# A nanobody interface on a HigB family toxin

The starting design was a 124-residue nanobody that sat against the strands and neighbouring loops of a type II toxin-antitoxin HigB family toxin from Hymenobacter. Every structure and binding outcome here was computed, and none was measured.

Target sequence: MVIIKLQPLRDFIAAYPDARASLSQWITTVEQADWGTPNELKSVYPNASLVANDRVVFNISGNRYRLVVLIIYRVRTVFIRFIGPHSAYDQLDVATV

Starting nanobody: EVQLVESGGGLVRAGGSLRLSCAASLRIDSSDFIVVGWFRQDPGKEREFVAAIQGRGSPTSYPDSVKGRFTISKDNARNAVYLQMNNLKPEDTAVYYCAVNNAESETGDEAFYWGQGTQVTVSS

Backbone model:
């Protein structure tokens, strides 16, 4: 899969260093993946939340952080939409971010 | 309405090369969310992913079946996307489609615009 863009994640790791291990593993896994369907993603990340408008929510560093992406499976592309603390995520309209 | 027109298909011997072109009516570099892809289809089968490129950027994606043989590229001045196919095999025989996501909807697989396709035939 292609991640667009990585810089927000690198900036987040700089601000929240305890996210580094979990986000780095997520980036490696997604870059090596070839998910053509949501079911293929769920086989690797069974706890990921599939949300409306092709958003997917990942837990990062346990329950500390939420990562929201938009996935276009047909072109193997993942767009970063939000990364932040769980409290900031709770204020979010996930389907439209 | 978005229009995509493929060209460059034809008959080629195994081990040969072809270059496909896709002319787009939308500006492919107008948004970070625009991704252009090549797909192929045998009769009675689903369309298979072949390659993708971000319209504004450089990122590309390929399945293992074509990696190292096929190269997707773009020319933003001509607003065109290309597929260079090298070392062609009989199993590469298919109708090849250019496609682009609807970046305004920001939704997944249900919001694609498709060209009419170009036939590629690889003889042994």
């Amino acid at each position: 899969m292609v991640i667009i863009k990585l810089q927000p994640l690198r900036d987040f790791i700089a601000a929240y260093p305890d996210a580094r291990a979990s986000l780095s593993q997520w980036i490696t896994t997604v870059e090596q993946a070839d998910w053509g369907t949501p079911n293929e993603l769920k086989s690797v990340y069974p706890n990921a939340s599939l949300v409306a408008n092709d958003r997917v929510v990942f837990n990062i560093s346990g329950n500390r952080y939420r990562l929201v992406v938009l996935i276009i499976y047909r072109v193997r592309t993942v767009f970063i939409r939000f990364i932040g603390p769980h409290s900031a995520y709770d204020q979010l309209d996930v389907a439209t971010v | 309405e978005v229009q995509l027109v493929e060209s460059g298909g034809g008959l080629v011997r195994a081990g040969g090369s072809l270059r496909l072109s896709c002319a787009a009516s939308l500006r492919i570099d107008s948004s970070d969310f625009i991704v252009v892809g090549w797909f192929r289809q045998d009769p009675g089968k689903e369309r298979e992913f072949v390659a993708a490129i971000q319209g504004r950027g450089s990122p590309t994606s390929y399945p293992d079946s074509v990696k190292g043989r096929f190269t997707i590229s773009k020319d933003n001045a001509r607003n065109a996307v290309y597929l260079q196919m090298n070392n062609l095999k009989p199993e590469d025989t298919a109708v090849y489609y250019c496609a682009v996501n609807n970046a305004e909807s920001e939704t997944g697989d249900e919001a694609f615009y498709w060209g009419q396709g170009t036939q590629v035939t690889v003889s042994s």

Numbering runs sequentially along each chain, without an antibody scheme. In CDR1, D32 formed a salt bridge with target K5, F33 lay against target F79 and R81, and V35 met target V75 and T77. CDR2 covered target V2, I4 and V75, while framework F39, F49 and W114 lined the target's R74 to R76 stretch. CDR3 made polar contacts with target D54, R55, R74 and R81. Each step below was made on the best design so far, called the template.

## Around target K5, V75 and the N-terminus

In step 1, the binder carrying D32Y+F112W was predicted to fall far short of the template. The model could not place it reliably. D32Y removed the charge paired with target K5, and F112W enlarged a CDR3 ring that had rested against target I72, R74 and V75. Either could have been responsible.

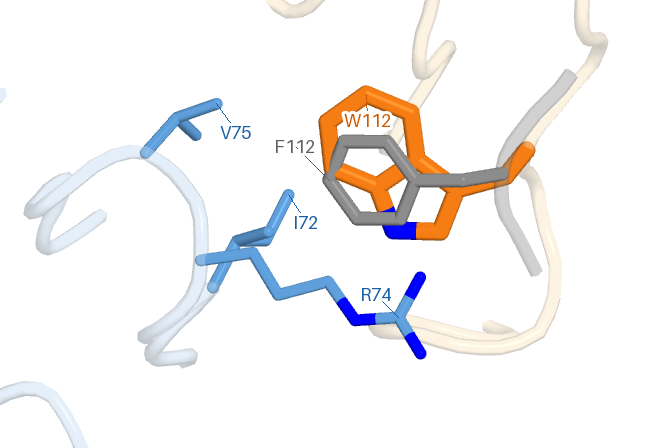
F112W near target I72, R74 and V75, with the old side chain gray, the new one orange and target residues blue. These views use one predicted model apiece and draw its polar contacts as dashes; the text counts only contacts that most of the models share.

Step 2 tested S61H in CDR2, and the result was a tighter predicted binder. Serine had only grazed target V2, V75 and R76. Histidine reached target M1 and R76 and hydrogen-bonded to D34 and the M1 backbone. A ring that can both pack and hydrogen-bond plausibly suited this partly polar edge. S61H joined the template.

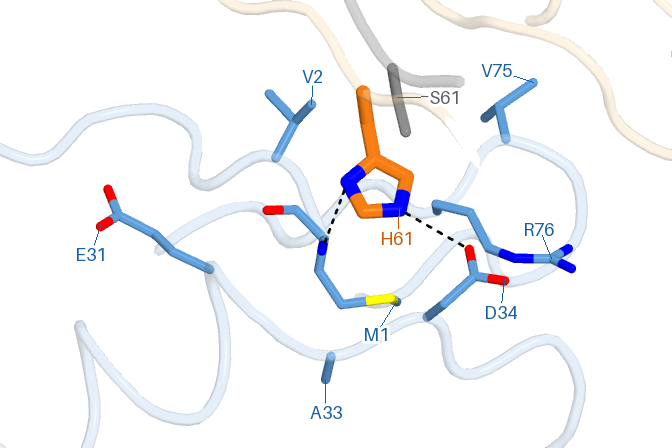
S61H among target M1, A33, D34 and R76.

Step 3, V35F+E104R, was predicted to lower affinity sharply. No dependable complex emerged. Phenylalanine may have been too bulky where valine had met target V75 and T77. CDR3 E104 had no lasting target contact, but its charge reversal could not be excluded as a cause.

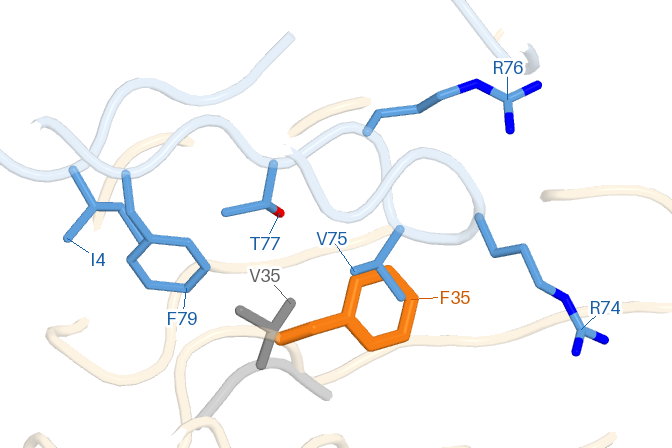
V35F overlaid on the earlier design's pose, near target V75, T77 and F79.

Per the model, A52L+H61Y in step 4 probably impaired recognition severely. The binding position became uncertain. Leucine added bulk where CDR2 A52 already touched target V75, and tyrosine replaced the histidine bonded to target M1 and D34. Crowding and lost hydrogen bonds were both plausible.

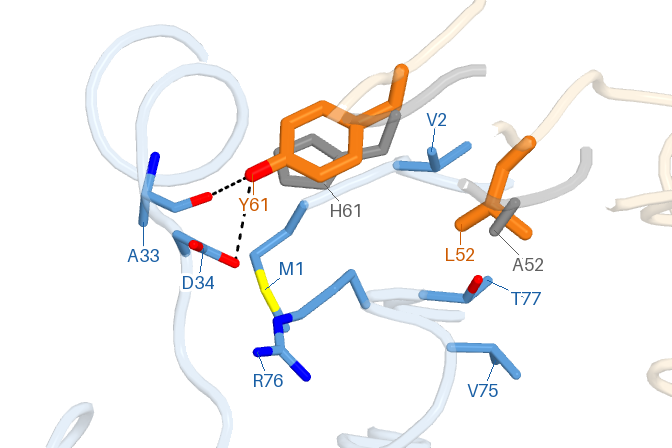
A52L+H61Y near target M1, D34, V75 and R76.

With G57D in place in step 5, the target was predicted to be engaged about as well as before. This CDR2 glycine had made no persistent contact, whereas aspartate formed a salt bridge with target K5. The cost of shedding water or losing glycine's flexibility may have offset it. The template kept G57.

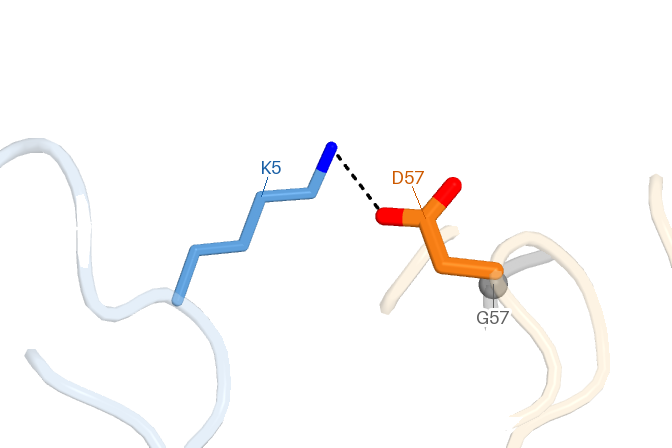
G57D beside target K5.

## CDR1 and the target's strand face

In step 6, between the template and F33Y+V35I, the better predicted binder was the variant. Position 33 kept target F79 and traded R81 for I4, while position 35 kept target V75 and traded T77 for V2. Binder P59 lost its contact with V2. These modest enlargements may have fitted the hydrophobic strand surface better, although neither could be credited alone. Both were carried forward.

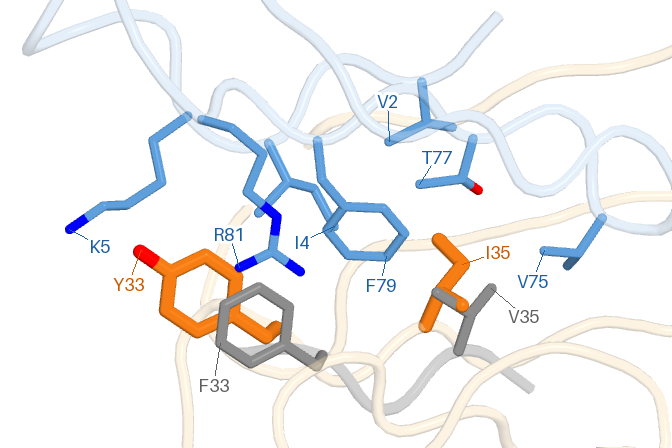
F33Y+V35I near target V2, I4, V75 and F79.

In step 7, the I35L binder was predicted to underperform the template by a wide margin. Leucine left target V2 and contacted I72, V75, T77 and F79. Binder Y33 shifted from target I4 to R81, and H61 lost its hydrogen bond to the target M1 backbone. Leucine and isoleucine are isomers, so shape, particularly branching next to the backbone, probably mattered more than the breadth of contact.

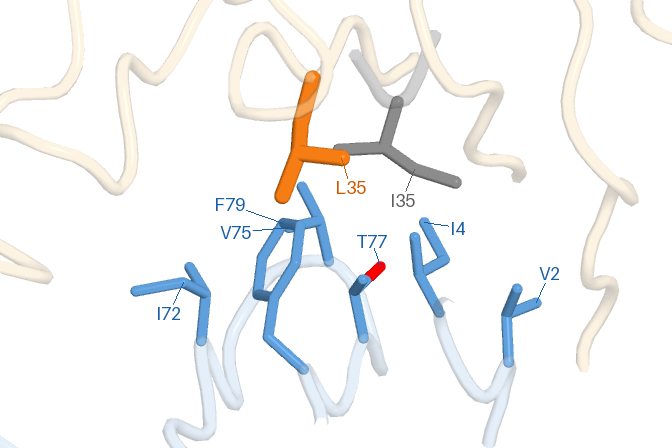
I35L among target V2, I72, V75, T77 and F79.

Step 8 evaluated Y33Q, which gave a much looser predicted binder. It yielded no trustworthy pose. Tyrosine had covered target I4 and F79, and a flexible polar amide was presumably a poor substitute for that flat aromatic surface.

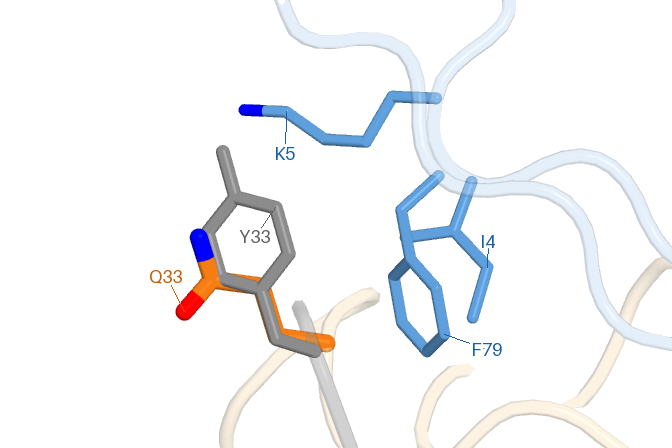
Y33Q overlaid on the earlier design's pose, near target I4, K5 and F79.

Step 9, I35S, came out as strongly affinity-lowering in the prediction. The model found no convincing docking. Small, polar serine probably could not replace isoleucine's hydrophobic contact with target V2 and V75.

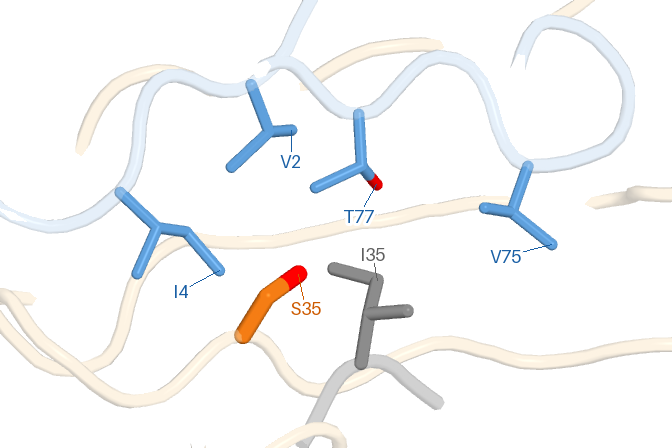
I35S near target V2, I4, V75 and T77.

## CDR2 and CDR1 beside target V2 and V75

According to the model, A52G in step 10 probably did serious harm to recognition. Alanine had only brushed target V2 and V75, and glycine made no steady contact. Binder I35 moved from target V2 toward T77 and F79, and H61 lost a hydrogen bond to the target A33 backbone. So light a contact hardly explained the large loss, and the methyl group may also have steadied CDR2.

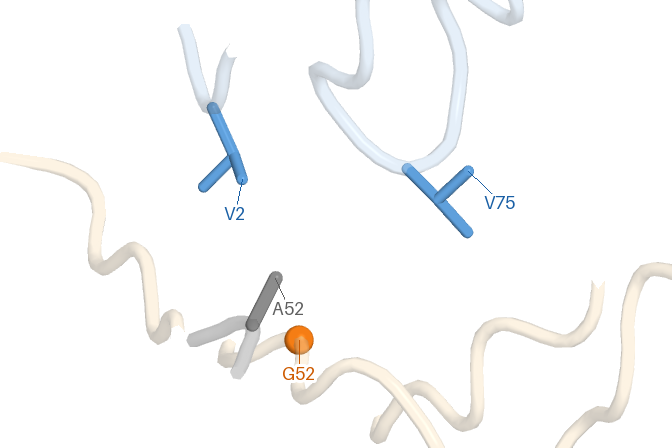
A52G beside target V2 and V75.

With A52P+T60I in step 11, predicted engagement was far worse than the template's. No reliable placement was found. Both original residues had lightly touched target V2. Proline restricts the backbone and removes its NH, which could have distorted CDR2, but its effect was not separated from that of T60I.

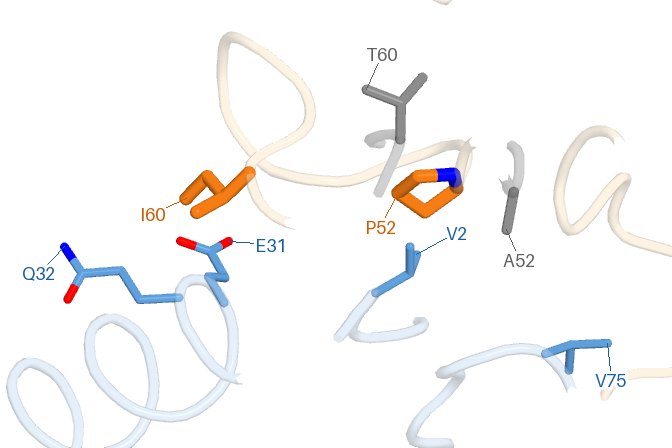
A52P+T60I near target V2, E31 and V75.

In step 12, of the template and I35R, the model strongly preferred the template. Arginine left target V2 and hydrogen-bonded to T77 and the V75 backbone, while binder H61 lost hold of target M1. The new bonds apparently did not pay for a long, charged side chain in a site suited to compact hydrophobic ones.

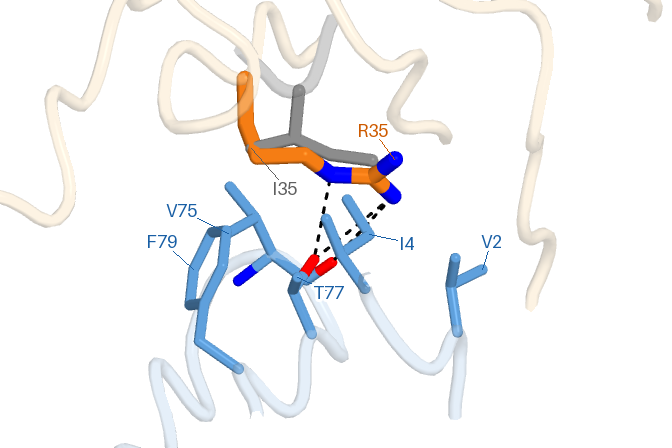
I35R near target V2, V75 and T77.

The step 13 binder, carrying Y33F+I35F, was predicted to perform far below the template. Its position on the target was unresolved. Phenylalanine at 33 had docked well in the starting design, so suspicion fell on the ring replacing I35 against target V2 and V75. That agreed with step 3, though phenylalanine at 35 was never tested alone.

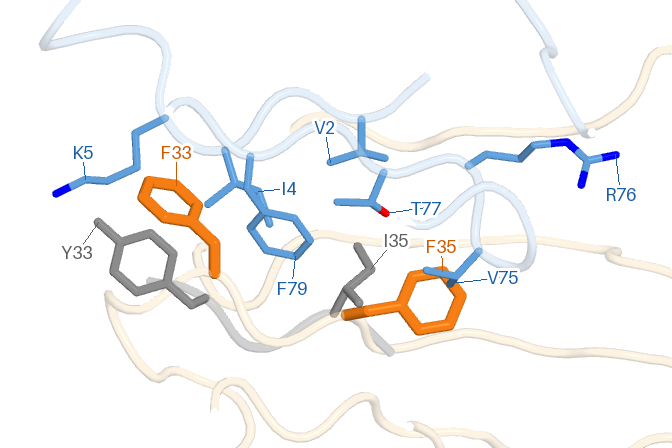
Y33F+I35F overlaid on the earlier design's pose, near target V2, I4, V75 and F79.

Step 14 examined Y33F+G57D, a looser binder by prediction. F33 contacted target F79 and R81 instead of I4 and F79, D57 again paired with target K5, and H61 lost some contact with target A33 and D34. Since G57D had been neutral on an earlier template, losing the tyrosine hydroxyl was the likelier cause, although no hydrogen bond from it explained this.

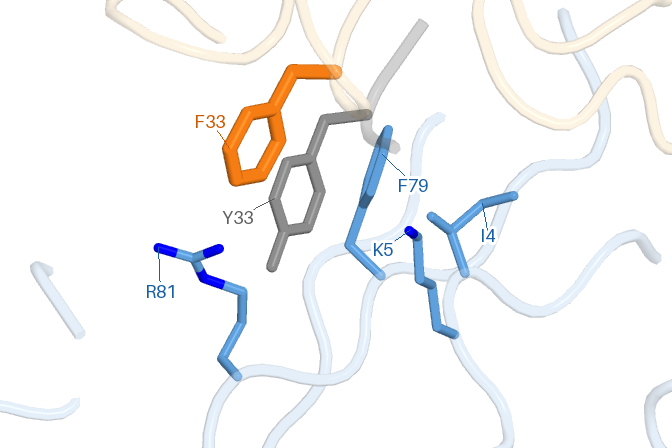
Y33F near target I4, K5, F79 and R81.

## CDR3 and the rim of the interface

Step 15, D32N+A103T, was classed by the model as affinity-lowering. Neutral asparagine gave up the salt bridge with target K5 and only skimmed I4, K5 and F79. In CDR3, threonine kept alanine's contact with target F79 and added I72. The lost charge pair was a reasonable suspect, but the replacements were not tested separately.

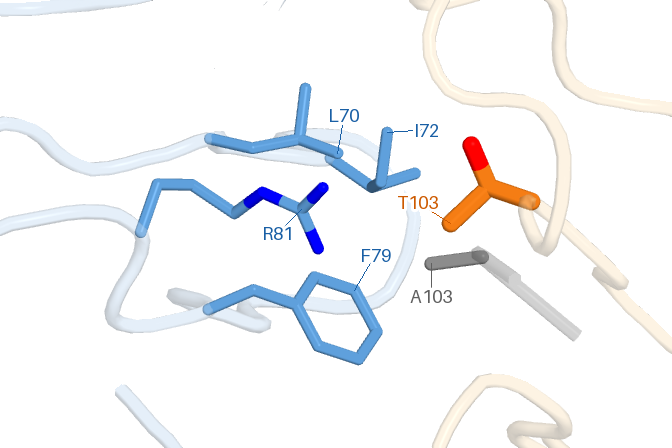
A103T near target L70, I72, F79 and R81.

Per the model, A103W in step 16 probably enhanced recognition. Where alanine had reached only target F79, tryptophan spanned L70, F79 and R81. Its broad ring likely suited both the hydrophobic residues and the arginine's long side chain. Nearby, binder N101 gained target I72 and V75 as F112 left I72, while Y33 and I35 lost target I4 and V2, respectively. A103W entered the template.

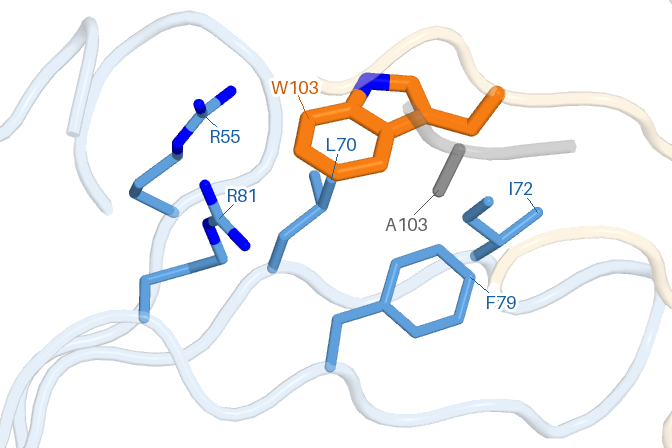
A103W among target L70, F79 and R81.

With H61S in step 17, the target was predicted to be engaged far less well. Serine kept its contact and backbone hydrogen bond with target M1, but lost histidine's interactions with target A33, D34 and R76. This reversal supported step 2, suggesting that the ring's reach across those loops mattered. The template kept H61.

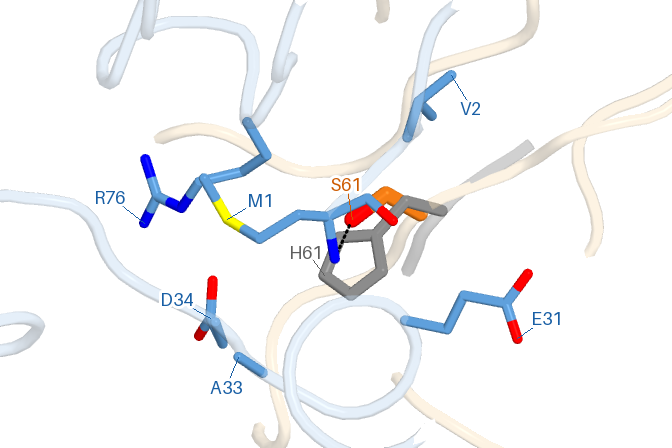
H61S near target M1, A33, D34 and R76.

## What this target wants

The best design overall came from step 16 and carried F33Y+V35I+S61H+A103W. It was predicted to bind far better than the start, with a confidently modelled interface.

Final nanobody: EVQLVESGGGLVRAGGSLRLSCAASLRIDSSDYIIVGWFRQDPGKEREFVAAIQGRGSPTHYPDSVKGRFTISKDNARNAVYLQMNNLKPEDTAVYYCAVNNWESETGDEAFYWGQGTQVTVSS

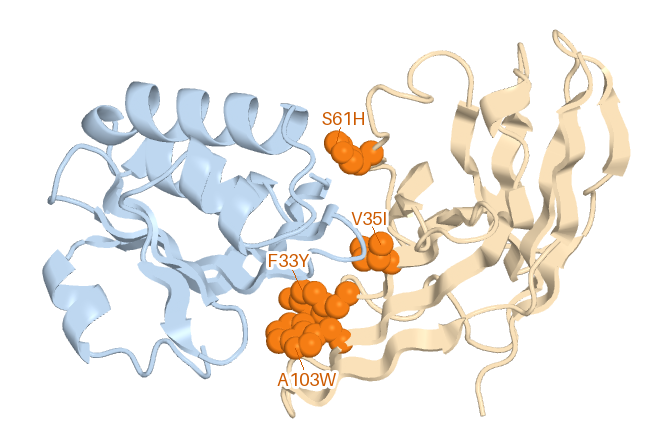
The final complex, with the target pale blue, the binder pale orange and side chains that differ from the start as orange spheres.

The predictions favored aromatic cover for the target's strand face, with binder Y33 on F79 and W103 across L70, F79 and R81. Binder position 35, facing target V75 and T77, called for a compact, beta-branched hydrophobic residue, isoleucine or valine. At the edges, they favored binder H61 bridging target M1, A33, D34 and R76, alanine at 52, and probably D32 opposite target K5. Binder F39, F49 and F112 lined target R74 to R76 in the final model, though none was tested alone.

The predictions argued against leucine, serine, arginine and probably phenylalanine at 35, glutamine at 33, glycine at 52 and serine at 61. A new salt bridge or hydrogen bond was no guarantee of better predicted binding, as G57D and I35R showed.